# Binder substitutions against a Mucorales protein

The target is a ribosomal protein/NADH dehydrogenase domain-containing protein from Mucorales.

Target sequence: MSLRTLKSTKEILQQLKSGSGAAQLPSNISKIALTFALKGKNESASARHFLNENLPRIQYNNPQVEYEVNKVADANIKPTVTLHFRNGASKTLDIARVKSSTICDQIFAN

Starting minibinder: DKEIDEAFARLEKDPELGRLGMEFIKEVMEFYGYPVSPSVTSLDELKREVEKMSKKKRGILMSSLKRFLRQNAHQ

Predicted complex (target, then binder):
Amino acid sequence: MSLRTLKSTKEILQQLKSGSGAAQLPSNISKIALTFALKGKNESASARHFLNENLPRIQYNNPQVEYEVNKVADANIKPTVTLHFRNGASKTLDIARVKSSTICDQIFAN
Amino acid sequence: DKEIDEAFARLEKDPELGRLGMEFIKEVMEFYGYPVSPSVTSLDELKREVEKMSKKKRGILMSSLKRFLRQNAHQ
Repeated sequence: MSLRTLKSTKEILQQLKSGSGAAQLPSNISKIALTFALKGKNESASARHFLNENLPRIQYNNPQVEYEVNKVADANIKPTVTLHFRNGASKTLDIARVKSSTICDQIFAN
Repeated sequence: DKEIDEAFARLEKDPELGRLGMEFIKEVMEFYGYPVSPSVTSLDELKREVEKMSKKKRGILMSSLKRFLRQNAHQ
């Protein structure tokens, strides 16, 4: 019974400016790469939610950082987030079945 | 970019969504330093302005625009 009710531009812009991910990333992060299987498994549900909800907030508020999204056909790969640091180091987080808000917390704790 | 074409096609098919989408795109572009002239009044004109953005900023815009479309989803 959903009637067509469109969300206003103002409402959706406000959602990008606040909430989980709407903050300045640690200054040492130069790139965030998200990788997950294109075909949905329960292990990738959090990655898809993070991609759809949290990552746009991060990107909107941190345009200086590079972003990469790798949707791969191999259904057996484990979903990951890789943080690249300005000193050249990197850190890969296993995000299988990790709540999307926890993914954000881990990114911002660096 | 094929995603840009698909997004604008969806906006063109639905005048109410298109009006809101134009407003949304202009606000995001202005936030990133690409002010849109008031003379830009059509989706075709706006699409050309989006295509002038740097690849990095255009990618961020597309991420936000896809979320806008999902929030107003009817596929």

All structures are modeled, and their effects on binding are computed estimates, untested by experiment.

## The target's N-terminal loop

Problem: What does L20V do to the starting binder, our first template?

Solution: It is predicted to weaken binding greatly. Binder L20, in helix 2, touches target L6 and makes a backbone hydrogen bond to target T9. Valine yields no reliable pose, perhaps because this template needs leucine's reach.

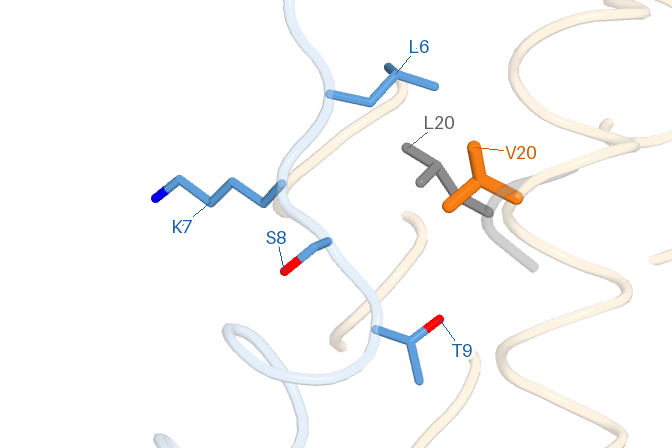
L20V, with the old side chain gray, the new one orange, and target L6, K7, S8 and T9 blue. Each close-up shows one of several predicted models, with close polar atoms joined by dashes; the text goes by what most predictions agree on, which may be fewer bonds.

Problem: How does L17F/N72R fare?

Solution: Predicted binding falls sharply. Binder L17 and N72 both touch target L6, and N72 hydrogen-bonds to the target K7 backbone. Larger residues may crowd this loop, but no dependable pose emerges and neither substitution is isolated.

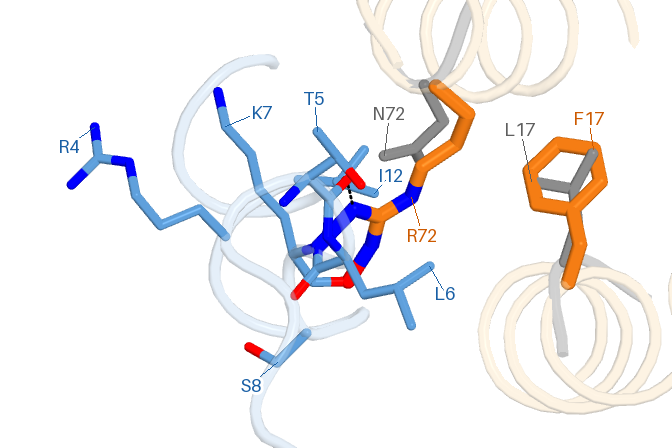
L17F/N72R near target R4, L6, K7 and I12.

## The target's helical face

Problem: What follows from F31K?

Solution: It is predicted to strengthen binding greatly, and becomes the template. Both side chains rest against target Y60, while binder Q71 loses contact with target I12. The contacts leave the gain unexplained, though this helix 2 site may prefer a polar residue.

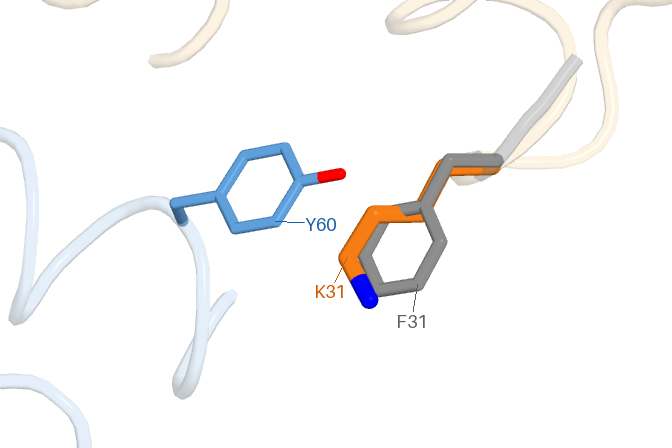
F31K beside target Y60.

Problem: How does K31H/Q71P compare?

Solution: Modeled binding is much weaker. Binder H31 adds a hydrogen bond to the target Y60 backbone, but P71 loses glutamine's bond to target K7, and contacts elsewhere with target R4, L6 and N52 disappear. Proline may distort helix 4, although this pair cannot establish that.

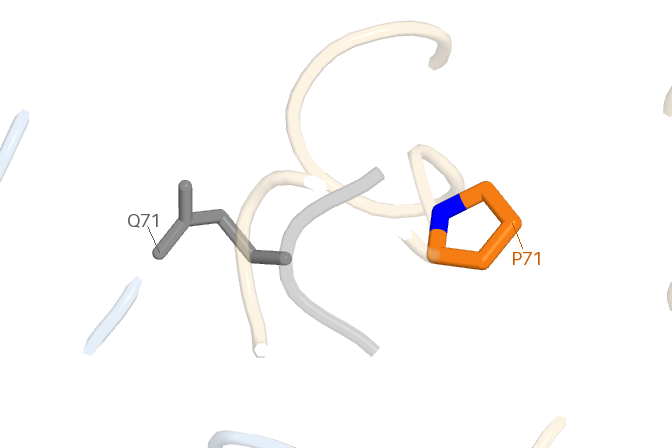
Q71P, with the old binder superimposed on the new pose.

Problem: What does R67F do?

Solution: This mutant is predicted to strengthen binding and becomes the template. In helix 4, binder R67 forms a salt bridge with target E53 and a hydrogen bond to Q15, but lies near the target's positive R57. Phenylalanine nestles against target I12, Q15, L16, P56 and R57. Nonpolar packing and relief of repulsion probably outweigh the lost bonds.

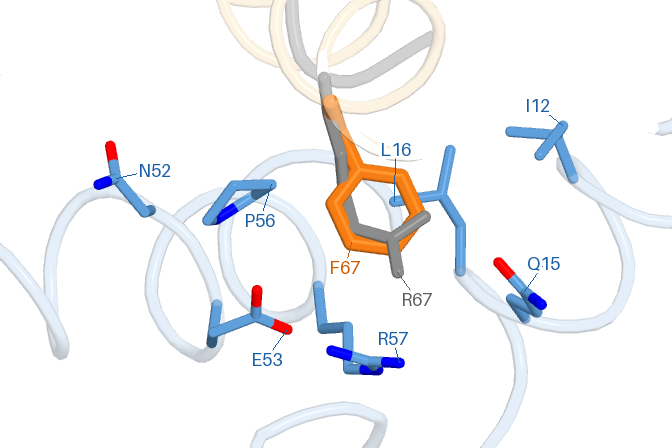
R67F among target I12, Q15, L16, E53, P56 and R57.

Problem: What about R70I?

Solution: Predicted binding hardly changes, so R70 stays. Isoleucine keeps contact with target N52 without arginine's hydrogen bonds, suggesting that those bonds add little.

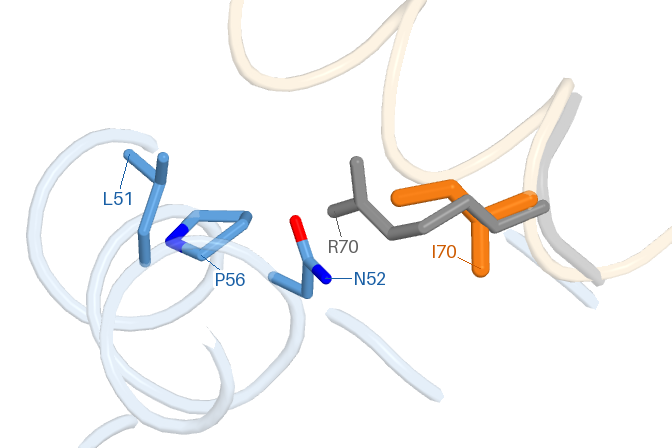
R70I near target L51, N52 and P56.

Problem: How does F24R affect the template?

Solution: It is predicted to weaken binding severely. Binder F24 reaches from helix 2 to target T9, I12, L13 and L16. Arginine gives no trustworthy pose, plausibly because burying a charge in this largely nonpolar patch is costly.

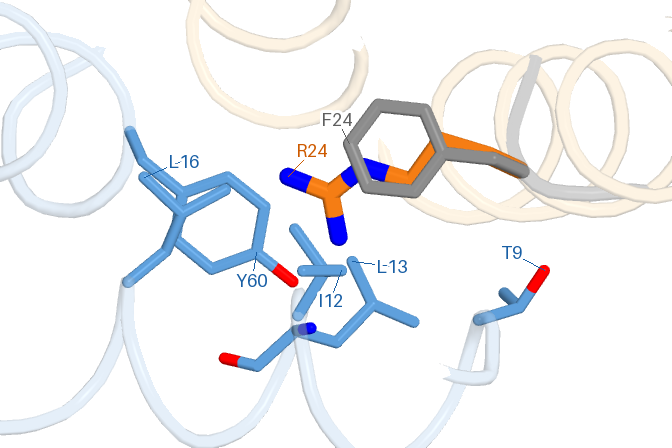
F24R overlaid on the earlier pose, with target T9, I12, L13 and L16.

Problem: What happens with E23G?

Solution: Modeled binding holds level, and the template keeps E23. Glutamate hydrogen-bonds to target T9, which glycine only grazes. Competition from water may make that bond worth little.

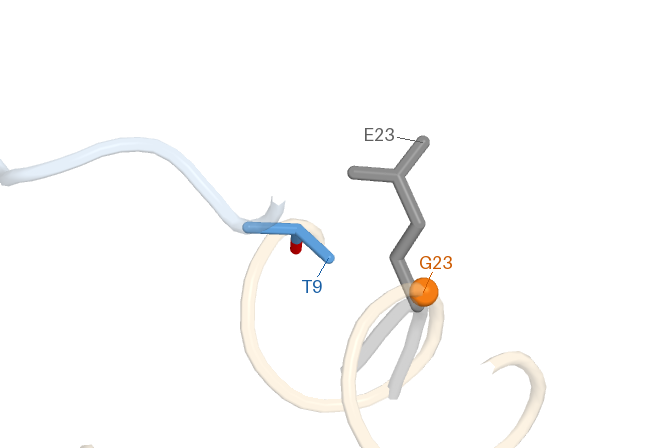
E23G beside target T9.

## Contacts across loop and helices

Problem: What is the effect of F67R/N72E?

Solution: Predicted binding drops steeply, with no reliable pose. The mutant gives up binder F67's aromatic packing and the N72 amide that bonds to the target K7 backbone. An earlier template docks with R67 and differs only at position 72, implicating glutamate, perhaps because its side chain cannot donate that hydrogen bond.

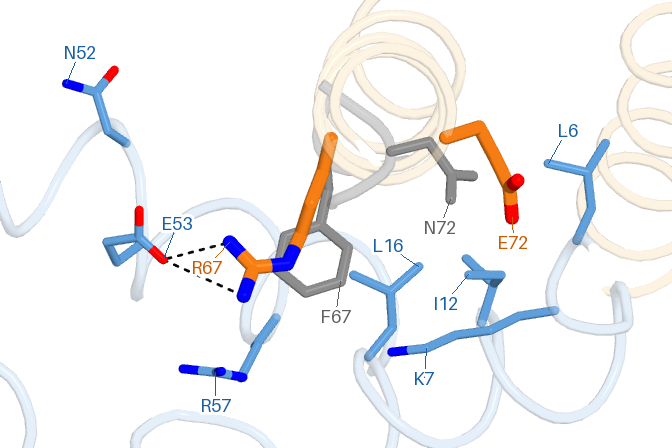
F67R/N72E with target L6, K7, I12, E53 and R57.

Problem: How does L17I fare?

Solution: It is predicted to leave binding about the same and is not kept. Isoleucine preserves the contact with target L6, which apparently accepts either aliphatic shape.

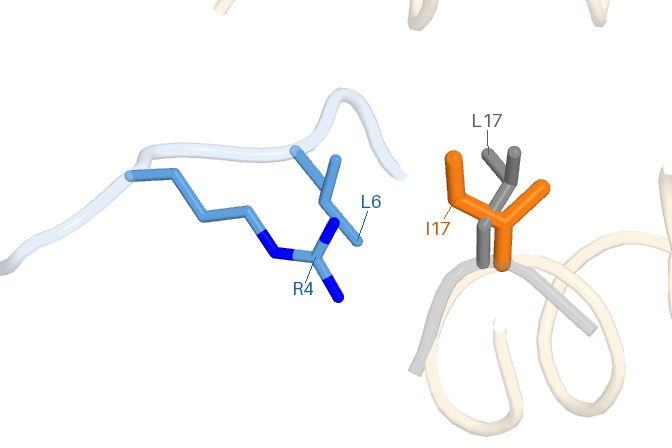
L17I near target R4 and L6.

## Around target Q59, Y60 and P63

Problem: What does I60N/F67Q do?

Solution: The pair is predicted to weaken binding. Binder I60 lies against target Q59 and P63; asparagine hydrogen-bonds to both but loses the P63 packing. Binder Q67 retains only target L16 from phenylalanine's patch. Reduced nonpolar contact is a plausible cause, with each substitution's share unknown.

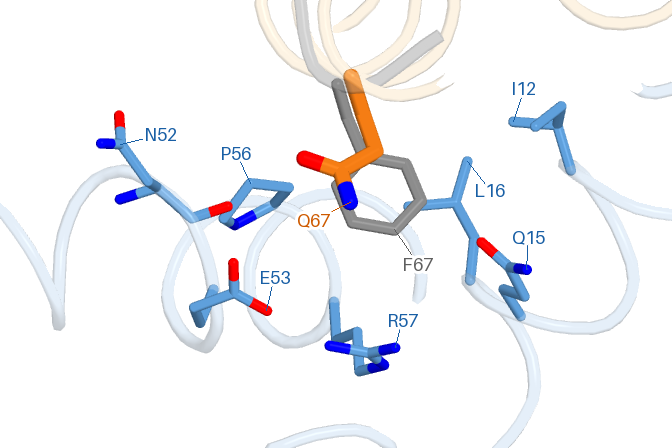
F67Q among target I12, Q15, L16, P56 and R57.

Problem: How does K31H/Y32L compare?

Solution: Predicted binding strengthens, and both substitutions enter the template. Binder H31 takes over hydrogen bonding to the target Y60 backbone from binder Y32, while L32 keeps the contact with target P63. Binder V28 and K57 now reach target Y60 and P63, respectively. The pair may seat helix 2 better, but neither earns the credit alone.

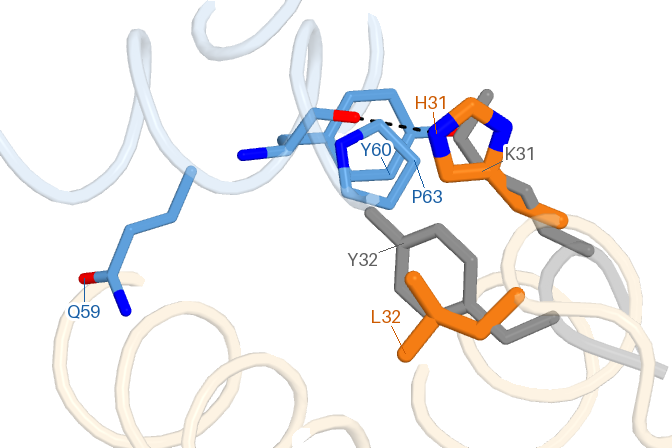
K31H/Y32L beside target Q59, Y60 and P63.

Problem: What follows from K56W/I60Y?

Solution: Binding is predicted to weaken greatly. Binder W56 trades lysine's bond to the target Q64 backbone for contact with target V65 and E66, and the new tyrosine bonds to the target backbone at Q59 and Y60. However, binder V28, L32 and K57 lose their packing, suggesting that the added bulk displaces this edge.

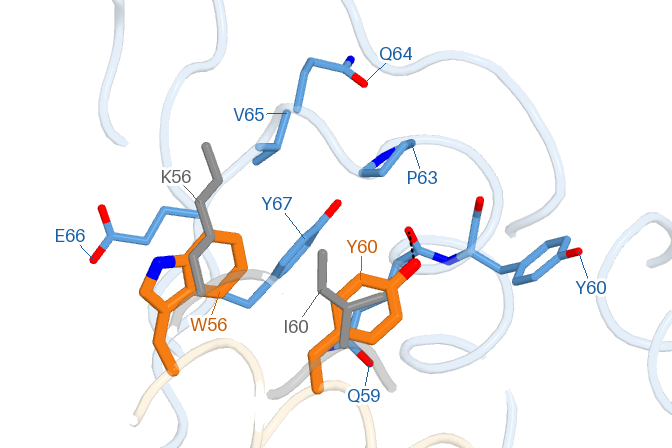
K56W/I60Y with target Q59, Y60 and P63 through Y67.

## Helix 4 and the binder's flanks

Problem: What about F68L?

Solution: Modeled binding is essentially unchanged, so F68 remains. Either residue touches target I12, suggesting that this contact needs no aromatic ring.

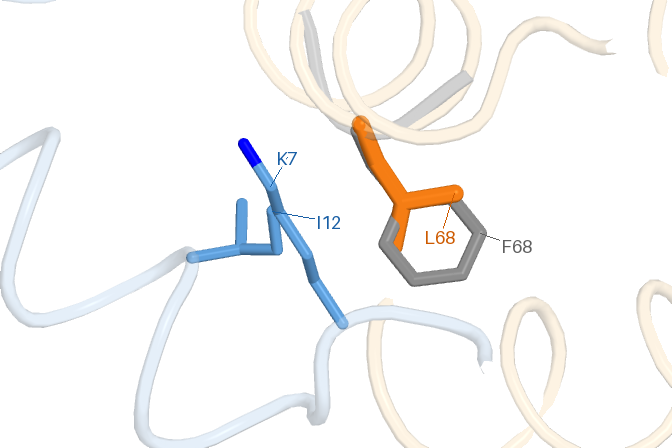
F68L near target K7 and I12.

Problem: How does L17I/S64K fare?

Solution: A large loss of binding is predicted. Binder I17 still meets target L6. Binder S64 only brushes target L16 and Y60, whereas lysine presses against both, plus P56 and Q59, and hydrogen-bonds to Q59. Meanwhile, binder V28 and L32 lose their contacts. Since L17I alone is neutral on an earlier template, crowding by lysine is the likelier cause.

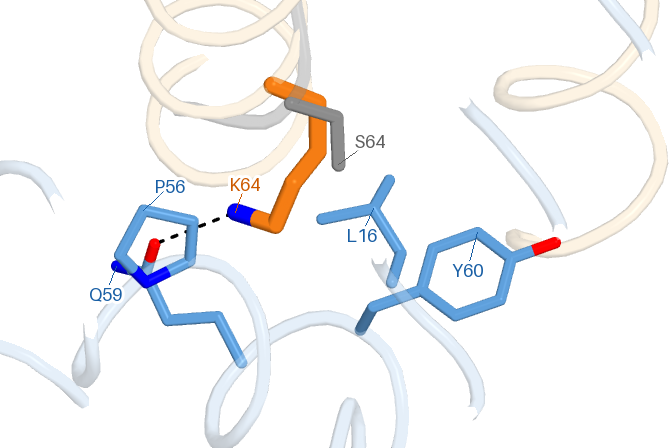
S64K among target L16, P56, Q59 and Y60.

Problem: What does F67N do?

Solution: It is predicted to weaken binding. Asparagine bonds to the target N52 backbone but keeps only target P56 among the ring's partners. As with arginine, a polar bond seems a poor replacement for broad packing.

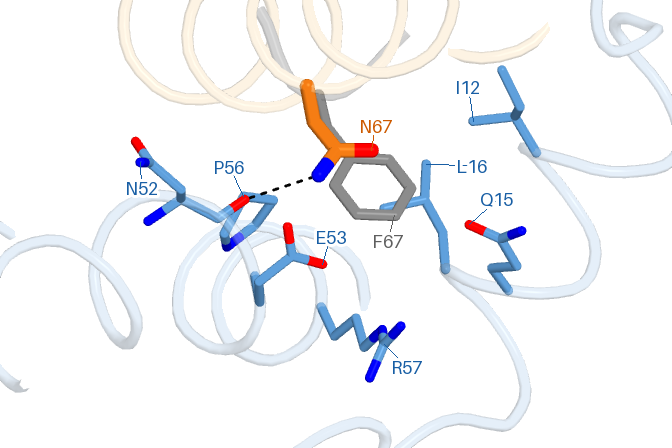
F67N with target I12, L16, N52, P56 and R57.

## Along target R4 to I12

Problem: What is the effect of L17D/H74Q?

Solution: Predicted binding weakens. Binder D17 exchanges leucine's contact with target L6 for a salt bridge to target R4, while binder E16 loses its own bridge to R4. Binder position 74, in a loop, has no lasting contact either way, so lost packing at 17 is the likelier, though unproven, cause.

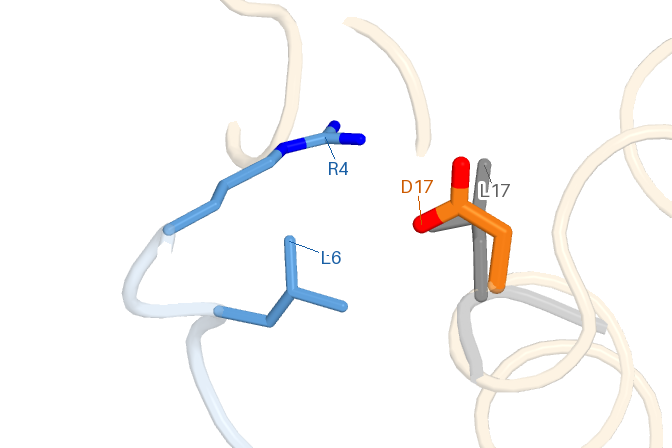
L17D near target R4 and L6.

Problem: How does Q71V compare?

Solution: Little change in binding is predicted, and Q71 stays. Valine loses the hydrogen bond to target K7 but lies against target K7 and I12, which may compensate. This tolerance fits the idea that proline's effect here comes through the helix.

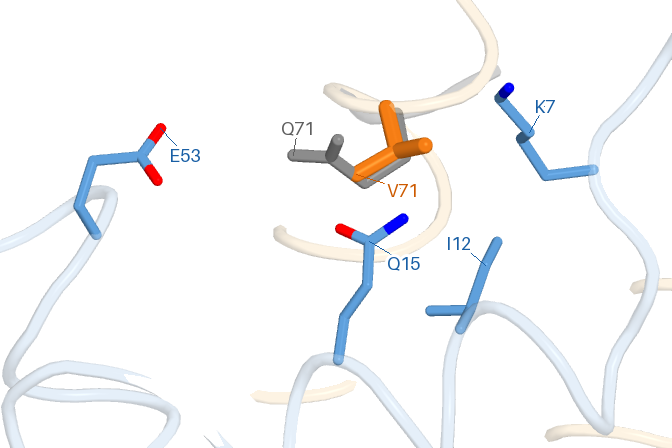
Q71V with target K7, I12, Q15 and E53.

Problem: What does L20V do to the current template?

Solution: Predicted binding now stays about level, and L20 is retained. Valine touches target S8 instead of L6 and keeps the backbone bond to target T9. The improved interface elsewhere may absorb a change that the starting binder cannot.

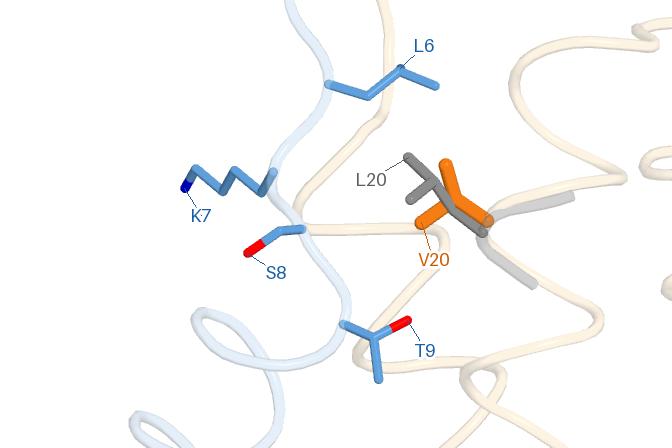
L20V beside target L6, K7, S8 and T9.

## The whole interface

The best design carries F31H/Y32L/R67F relative to the start. It has a confidently modeled interface and is predicted to bind far more strongly.

Final sequence: DKEIDEAFARLEKDPELGRLGMEFIKEVMEHLGYPVSPSVTSLDELKREVEKMSKKKRGILMSSLKFFLRQNAHQ

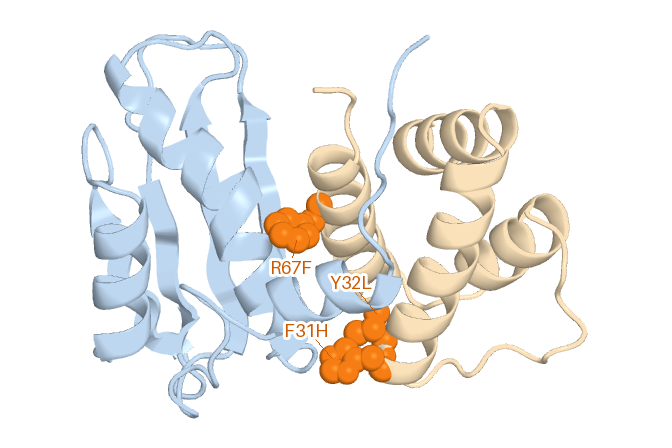
The final complex, with the target pale blue, the binder pale orange and side chains differing from the start as orange spheres.

The predictions favor a nonpolar core, with binder F24 and F67 covering the patch around target I12 and L16. Beside target Y60 and P63, they favor binder H31 paired with L32, supported by a compact hydrophobic residue at 60 and probably a small one at 64. Along the target's N-terminal loop, they favor aliphatic residues at binder positions 17 and 20, with leucine safer at 20, and asparagine at 72. Binder positions 23, 68, 70 and 71 tolerate some change.

The models argue against arginine at binder position 24 and polar residues at 67. Less directly, paired substitutions warn against added bulk at 56, 60 and 64, proline at 71, and acidic residues at 17 or 72. Above all, they favor preserving nonpolar packing over trading it for hydrogen bonds or salt bridges.